# Mutating a nanobody against a 3D domain-containing protein

The starting design was a nanobody (VHH) of 125 residues, modelled on a 3D domain-containing protein. All structures and binding effects described here were computed, and none was measured.

Target sequence: MHQGKLIRHKVSGRTATVVRGPYTYRFMEAQDYEMEAHGMGEYAGVYGSAVDIVWMDSGIKQRIKQHQYGFEVIS

Starting nanobody: QVQLVESGGGSVQAGGSLRLSCVASGDTLSLNILGWFRQAPGKEREGVAALGRILRITYYADSVKGRFTVSLDNAKNTVYLQMNSLKPEDTALYYCAASTDLSGIKLRRSRVDYWGQGTQVTVSA

Here is the predicted structure of the unmutated complex.
């Protein structure tokens, strides 16, 4: 996925436009925030490629992984 | 980091309505699932309602289906819980919750990344 691509979420059929990316981002989950709070932040999170998308039906902007499972490029 | 701030709690008689609000601030682009938990005294914190941005599927606990509605105002980064036909058993501390989990459709307690401070709802007979 790259800026300017049209994408579809396969399960929902919803479409979105990639408006930014790819870029490097530190993906964090609940466990990672707990580690960071206890001074173990260097072991927390996974760096990867992200894109920002805008959902066509709502205009909502969202960050996802560049290769987020369950999406397809349709442009 | 994300901060969640709840409001709209209070006291109401059975059969009444309340609308809870939760304003999200900070890195809200990472959030996918937003919702509400509640905890009554002496009970475990339980999921009440949730909304996923990717699937746009709402989830409701069986005890609140048909009475409660979760919704999201993206312009205000605010999630709402409309509570109608309130019962004394709905009395609890209500928590806003948010998850960055991109694969989930249900807001599991173990997957909650951010909690609000809670707002009290009291329903008298």
């Amino acid at each position: 996925m790259h800026q300017g691509k049209l994408i579809r979420h396969k399960v929902s059929g919803r479409t979105a436009t990639v408006v930014r990316g790819p870029y490097t981002y530190r993906f964090m989950e609940a466990q990672d925030y707990e580690m960071e709070a206890h001074g173990m932040g260097e072991y927390a999170g996974v760096y990867g490629s992200a894109v920002d998308i805008v959902w066509m039906d709502s205009g909502i902007k969202q960050r996802i992984k560049q290769h987020q499972y369950g999406f397809e490029v349709i442009s | 980091q994300v901060q969640l701030v709840e409001s709209g709690g209070g006291s109401v008689q059975a059969g009444g309505s309340l609308r809870l609000s939760c304003v999200a601030s900070g890195d809200t682009l990472s959030l996918n699932i937003l919702g509400w938990f509640r905890q009554a005294p002496g009970k475990e914190r339980e999921g009440v309602a949730a909304l996923g941005r990717i699937l746009r599927i709402t989830y409701y606990a069986d005890s609140v289906k048909g009475r409660f509605t979760v919704s999201l105002d993206n312009a205000k980064n605010t999630v709402y819980l409309q509570m109608n036909s309130l019962k004394p058993e709905d009395t609890a501390l209500y928590y806003c919750a948010a998850s960055t989990d991109l694969s989930g459709i249900k807001l599991r307690r173990s997957r909650v990344d951010y909690w609000g401070q809670g707002t009290q709802v009291t329903v008298s007979a």

Numbering runs sequentially along each chain, without an antibody scheme.

CDR1 lay along a target strand. Its Leu29 rested against target Lys61 and Arg63 and shared a backbone hydrogen bond with the latter. Binder Asp27 formed a salt bridge with Arg63, and both Asp27 and Ser30 hydrogen-bonded to target Tyr25. CDR2 met target His9, Val11, Arg14 and Trp55, while framework Asn74 touched target Ile60. CDR3 covered target Met28, Glu29 and the helical residues Ala30 and Tyr33, with its Leu102 reaching target Gln68.

Each mutant was made from, and compared with, the best design so far, called the reference.

## 1. Ser30Tyr

Ser30Tyr, in CDR1, was predicted to impair binding severely. The serine had hydrogen-bonded to target Tyr25 and Arg63, whereas the mutant could not be placed reliably on the target. Tyrosine also carries a hydroxyl, but at the end of a long, rigid ring that may not have fitted here.

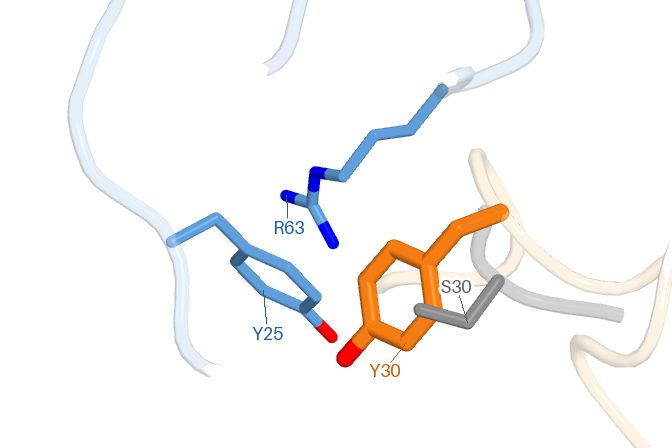
Ser30Tyr beside target Tyr25 and Arg63, with the old side chain gray, the new one orange and target residues blue. These views use one predicted model apiece and draw its polar contacts as dashes; the text follows the consensus of the predictions, so the two can differ.

## 2. Leu29Ser

With Leu29Ser in CDR1, computed binding went down sharply. Leucine had lain against target Lys61 and Arg63, whose long carbon stems offer nonpolar surface despite their charged tips. No dependable binding mode emerged with serine, which was probably too small and polar to cover them.

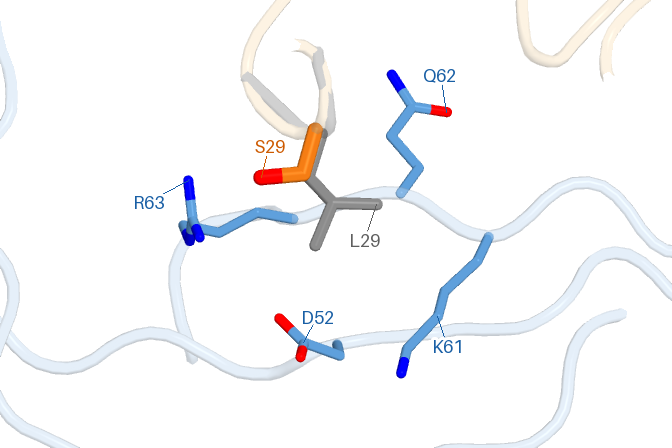
Leu29Ser laid onto the earlier design's pose, with target Asp52, Lys61, Gln62 and Arg63.

## 3. Leu29Phe and Val112Leu

The calculation strongly disfavored Leu29Phe in CDR1 together with Val112Leu in CDR3, and left the complex's geometry uncertain. Val112 had only grazed target Ala30, so the more engaged position 29 was the likelier cause, although the two were not separated. Together with the serine mutant, this suggested that position 29 needed a particular shape as well as nonpolar character.

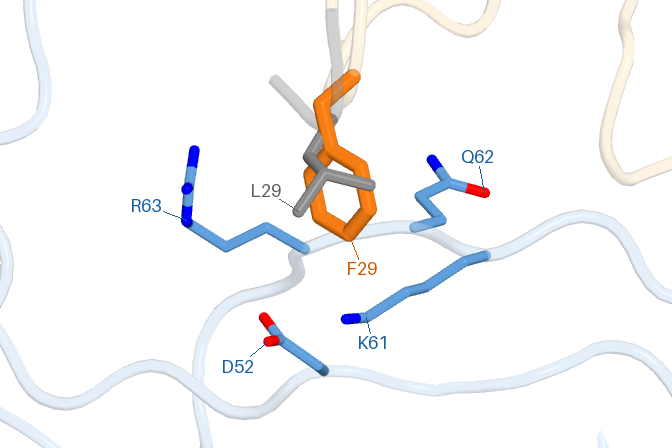
Leu29Phe near target Asp52, Lys61, Gln62 and Arg63.

## 4. Tyr114Lys

Tyr114Lys, in CDR3, left computed binding about unchanged. Tyrosine had both packed against target Tyr33 and hydrogen-bonded to it. Lysine kept only the packing, and binder Asp113 lost its packing against target Ala30. The hydrogen bond thus seemed dispensable when a long side chain still covered the ring. The reference was kept.

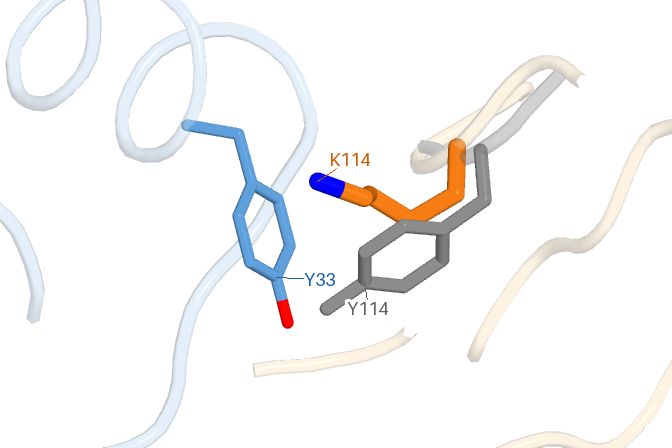
Tyr114Lys next to target Tyr33.

## 5. Gly52Glu

Gly52Glu, in CDR2, was predicted to destabilize the complex. Glycine had no persistent target contact and the mutant's placement was uncertain, so contacts offered no explanation. A charged side chain where there had been none may have disturbed the loop itself.

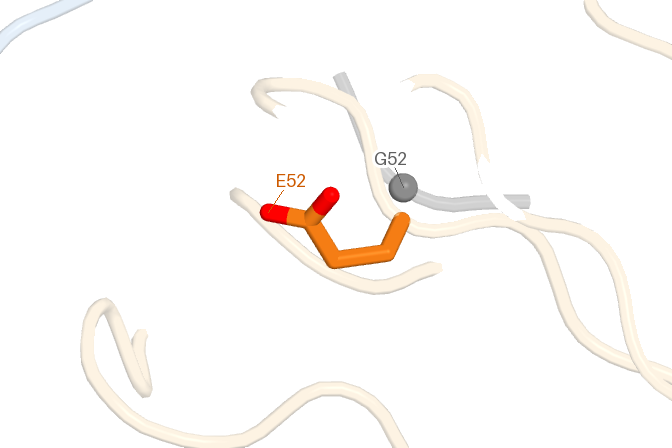
Gly52Glu, with no target residue close enough to be drawn.

## 6. Ser110Thr

The CDR3 mutant Ser110Thr was inferior by the score. Serine had merely brushed target Ala30, and the threonine version yielded no trustworthy model of the complex. So marginal a contact did not explain the cost of one added methyl group.

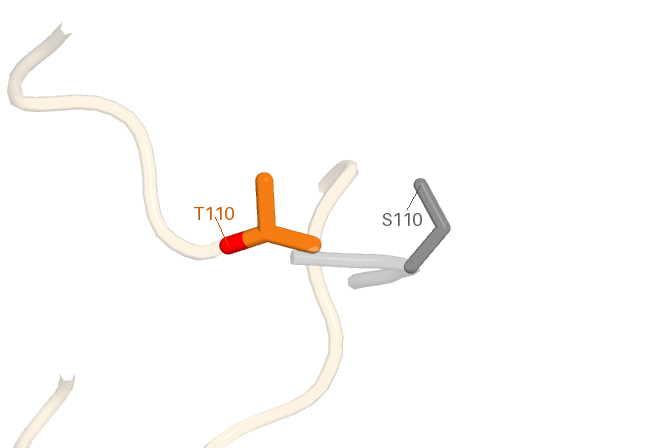
Ser110Thr, with no target residue within drawing range.

## 7. Asp27Gln and Thr100Met

Computed binding fell steeply with Asp27Gln in CDR1 and Thr100Met in CDR3, and no reliable arrangement was found. Glutamine lacked the charge that had paired aspartate with target Arg63, and methionine lacked the hydroxyl with which threonine could bond to the backbone of target Met28. Either loss might have been responsible.

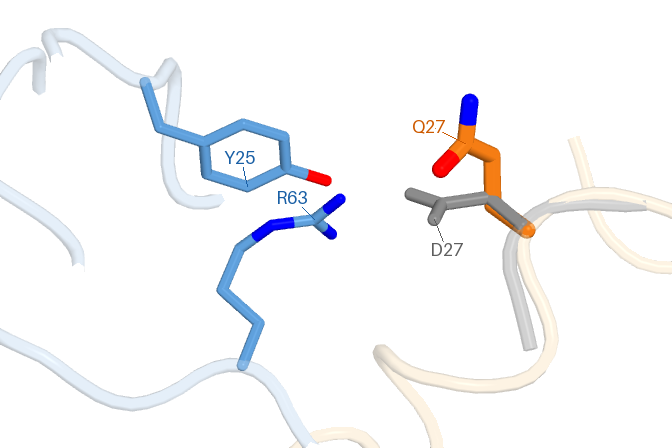
Asp27Gln laid onto the earlier design's pose, with target Tyr25 and Arg63.

## 8. Arg53Leu

Arg53Leu, in CDR2, was predicted to improve binding greatly. Leucine kept the backbone hydrogen bond to target Arg14 and packed against target Ile60, where arginine had leaned on Gln62. Binder Leu29 gained contact with Gln62 and binder Ile54 with target Phe71, although binder Ser30 lost its hydrogen bonds.

Leucine probably suited the nonpolar Ile60, and removing a positive charge may have helped on a face bearing Arg14, Lys61 and Arg63. This mutant became the reference.

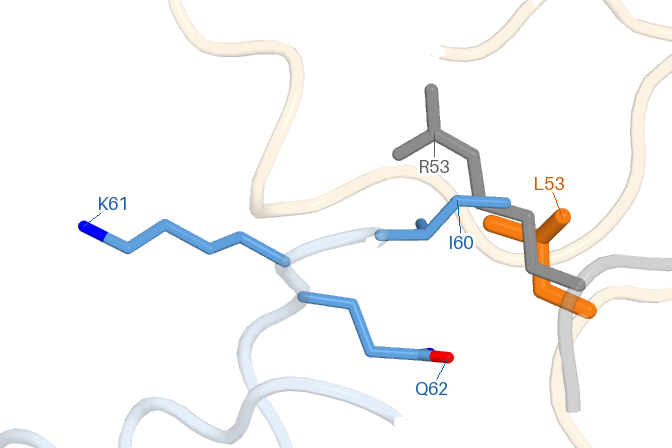
Arg53Leu beside target Ile60, Lys61 and Gln62.

## 9. Asn32Tyr

Asn32Tyr, in CDR1, was heavily disfavored by the calculation. Asparagine had hydrogen-bonded to target Gln62, and the mutant had no well-defined position on the target. In this background, the larger ring may have been hard to accommodate against the strand.

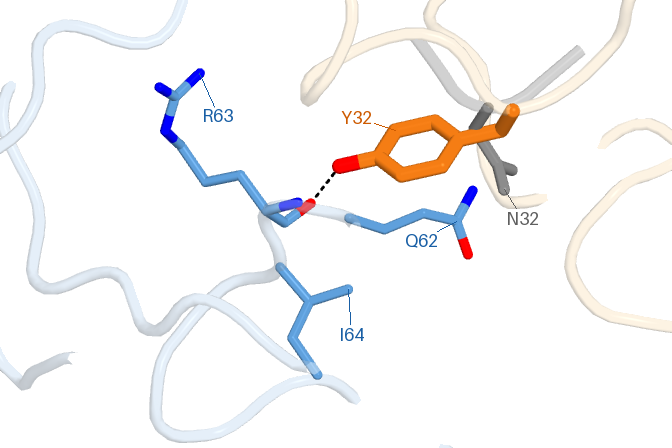
Asn32Tyr near target Gln62, Arg63 and Ile64.

## 10. Asp113Val

With Asp113Val in CDR3, computed binding went up. Aspartate had touched target Glu29 and Ala30 and hydrogen-bonded to the Ala30 backbone, whereas valine packed against Ala30 and Tyr33. Binder Leu102 also gained target Phe27 and Lys65, while binder Ile54 lost target His9.

A compact nonpolar group plausibly suited this helix surface better than a carboxylate near the acidic Glu29, even at the price of a hydrogen bond. Val113 joined Leu53 in the reference.

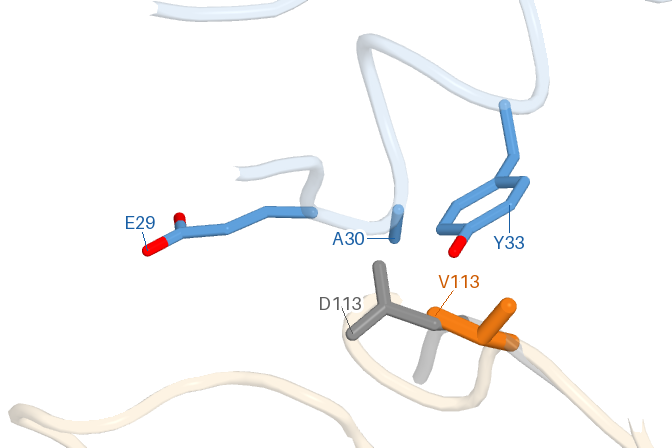
Asp113Val with target Glu29, Ala30 and Tyr33.

## 11. Leu102Ile

Leu102Ile, in CDR3, was predicted to destabilize the complex markedly. Leucine had nestled among target Phe27, Ile64, Lys65 and Gln68, but isoleucine retained only Lys65 and Gln68. These isomers differ in where they branch, and branching nearer the backbone apparently kept isoleucine from the site's hydrophobic residues.

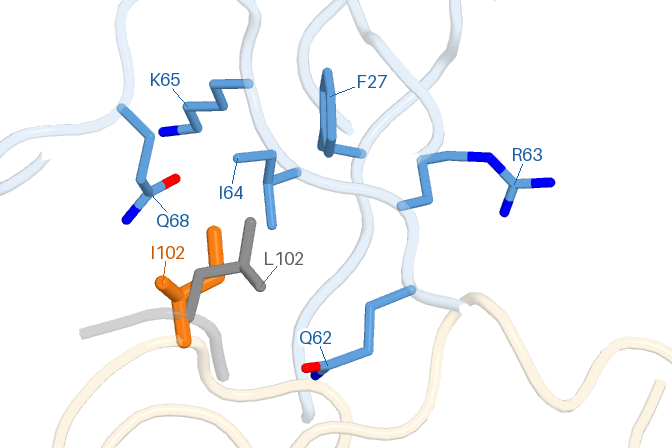
Leu102Ile among target Phe27, Gln62, Arg63, Ile64, Lys65 and Gln68.

## 12. Ser110Tyr and Tyr114Leu

The CDR3 pair Ser110Tyr and Tyr114Leu was far inferior by the score. Tyr110, like serine, only skimmed target Ala30. Leu114 lost the hydrogen bond to target Tyr33 and, unlike the earlier lysine, kept no lasting target contact. That may have mattered, but position 110 had also been sensitive to change, so neither mutation could be singled out.

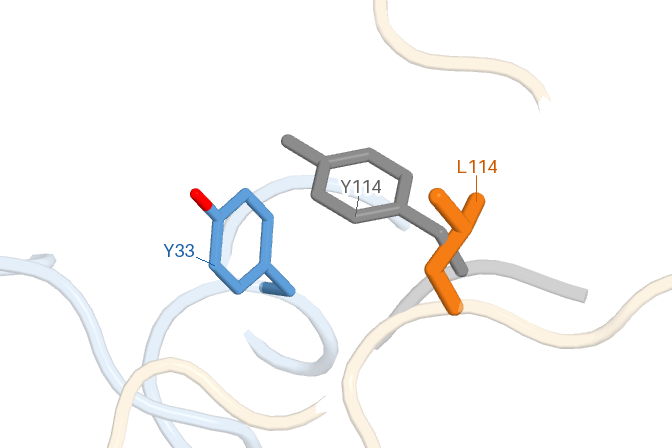
Tyr114Leu next to target Tyr33.

## 13. Leu102Phe and Val113Ile

Leu102Phe with Val113Ile, both in CDR3, was predicted to impair binding. Phenylalanine kept target Phe27, Lys65 and Gln68 but missed Ile64, while Ile113 had the same partners as valine. Binder Tyr114 lost its hydrogen bond to target Tyr33, although binder Leu55 gained target His9 and binder Arg111 gained target Ala30. Losing Ile64 echoed the Leu102Ile mutant, but the paired mutations left the cause open.

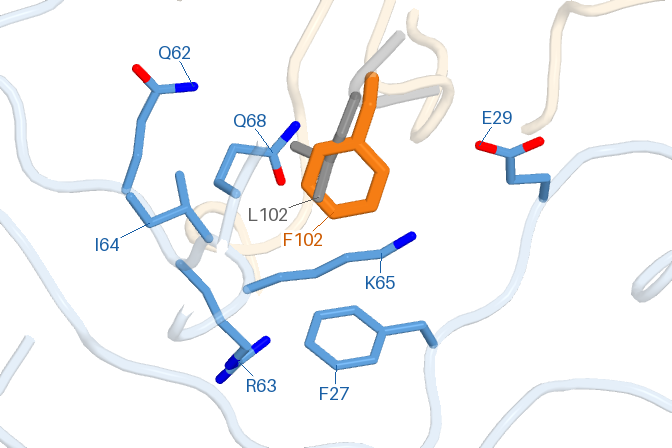
Leu102Phe among target residues including Phe27, Ile64, Lys65 and Gln68.

## 14. Thr100Ile

Computed binding dropped substantially with Thr100Ile in CDR3. Isoleucine packed against target Met28 and Tyr33 but gave up the hydrogen bond to the Met28 backbone. Binder Leu102 lost target Phe27 and Lys65, and new CDR2 contacts with target His9 did not compensate. Threonine's hydroxyl, also absent from the earlier methionine mutant, may have held the loop in place.

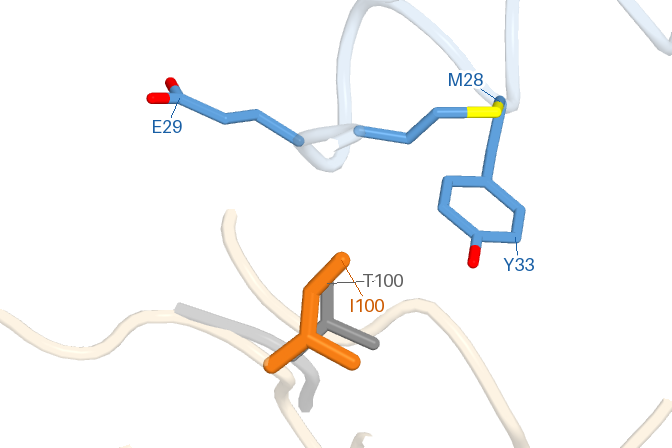
Thr100Ile beside target Met28, Glu29 and Tyr33.

## 15. Asn32Tyr and Arg56Asn

Asn32Tyr in CDR1 combined with Arg56Asn in CDR2 was predicted to stabilize the complex. Tyr32 traded the hydrogen bond with target Gln62 for one to the Arg63 backbone, and packed against Arg63. Asn56 stayed against target Arg14 without arginine's like charge, probably easing repulsion. Binder Leu31 gained a backbone hydrogen bond to Gln62 and binder Thr100 gained target Tyr33, while binder Leu102 lost target Phe27.

Asn32Tyr alone had been strongly disfavored, but that reference still held both Arg56 and Asp113. Its effect therefore appeared to depend on context, and neither mutation could take sole credit. Both were carried forward.

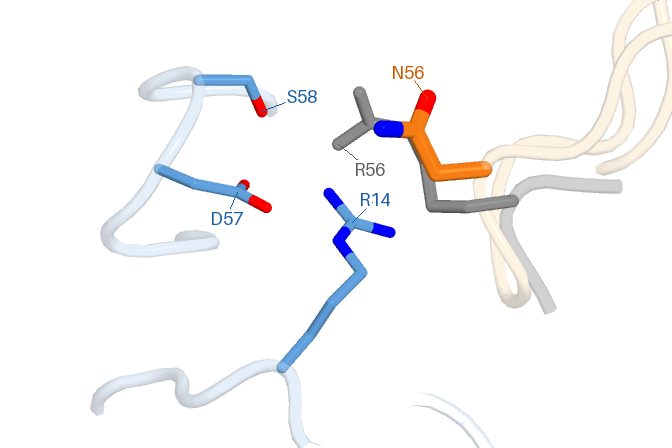
Arg56Asn near target Arg14, Asp57 and Ser58.

## 16. Ser30Met and Ile57Arg

Ser30Met in CDR1 with Ile57Arg in CDR2 scored about level with the reference, which was retained. Ser30 had by then regained its hydrogen bonds to target Tyr25 and Arg63, and methionine replaced them with packing against those residues and Phe27. Position 57 had no regular target contact before or after, and binder Thr100 lost its bond to target Met28. Gains and losses perhaps balanced, with flexible methionine fitting where tyrosine, in an earlier background, had not.

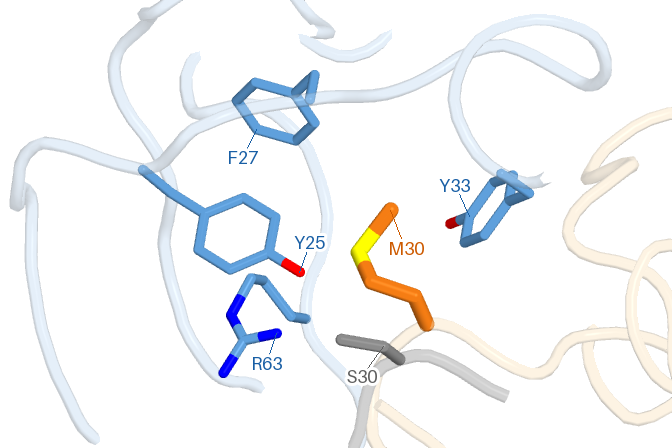
Ser30Met with target Tyr25, Phe27, Tyr33 and Arg63.

## 17. Leu102Asn

Leu102Asn, in CDR3, sent computed binding far down. Leucine had packed against target Ile64, Lys65 and Gln68, whereas asparagine scarcely reached Gln68. Binder Tyr32, Thr100 and Asp101 also lost contacts. A shorter, polar side chain presumably could not fill the site, and like the other replacements here it missed Ile64.

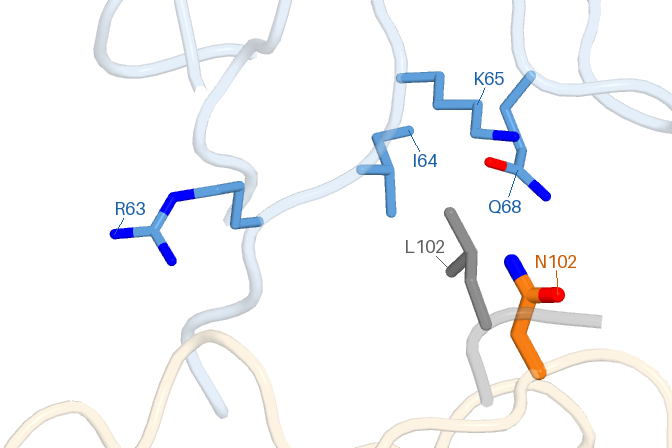
Leu102Asn near target Arg63, Ile64, Lys65 and Gln68.

## What this target wants from a binder

The best design was mutant 15, carrying Asn32Tyr, Arg53Leu, Arg56Asn and Asp113Val. Its predicted binding was far better than the starting design's, and its interface was modelled with confidence.

Final nanobody: QVQLVESGGGSVQAGGSLRLSCVASGDTLSLYILGWFRQAPGKEREGVAALGLILNITYYADSVKGRFTVSLDNAKNTVYLQMNSLKPEDTALYYCAASTDLSGIKLRRSRVVYWGQGTQVTVSA

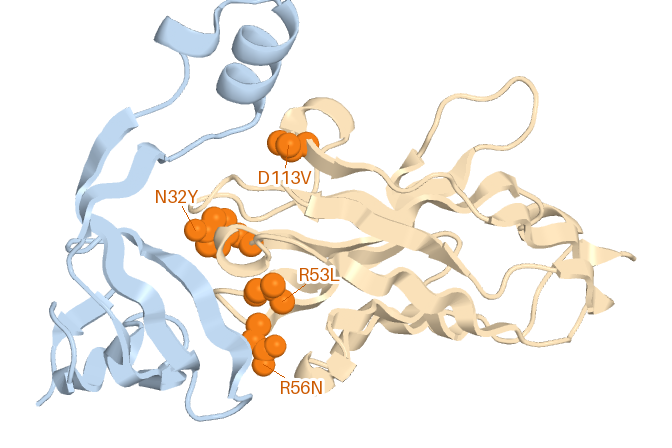
The final complex, with the target pale blue, the binder pale orange and side chains that differ from the start as orange spheres.

Along the target strand from Ile60 to Lys65, the predictions favored leucine at binder position 29, against Lys61 and Arg63, and at position 102, against Ile64 and Lys65. Every mutant that replaced either leucine was disfavored. Tyr32 lay against Arg63 too, but was favored only in the company of Asn56 and Val113.

Near target Arg14, the calculations preferred uncharged CDR2 residues: leucine at 53 and, as part of a pair, asparagine at 56. At the helix bearing target Ala30 and Tyr33, they preferred a small nonpolar valine at 113. The best design also kept Thr100 bonded to the target's Met28 backbone, and salt bridges from binder Asp27 to target Arg63 and from binder Arg111 to target Glu29. Positions 30 and 114 allowed some variation, provided the side chain still met the target.

Overall, the predictions favored closely fitted nonpolar side chains with these polar anchors retained. They argued against placing like charges beside target Arg14 or Glu29, against a nonpolar residue at 100, and against assuming that positions with little target contact, such as 52 and 110, were free to change.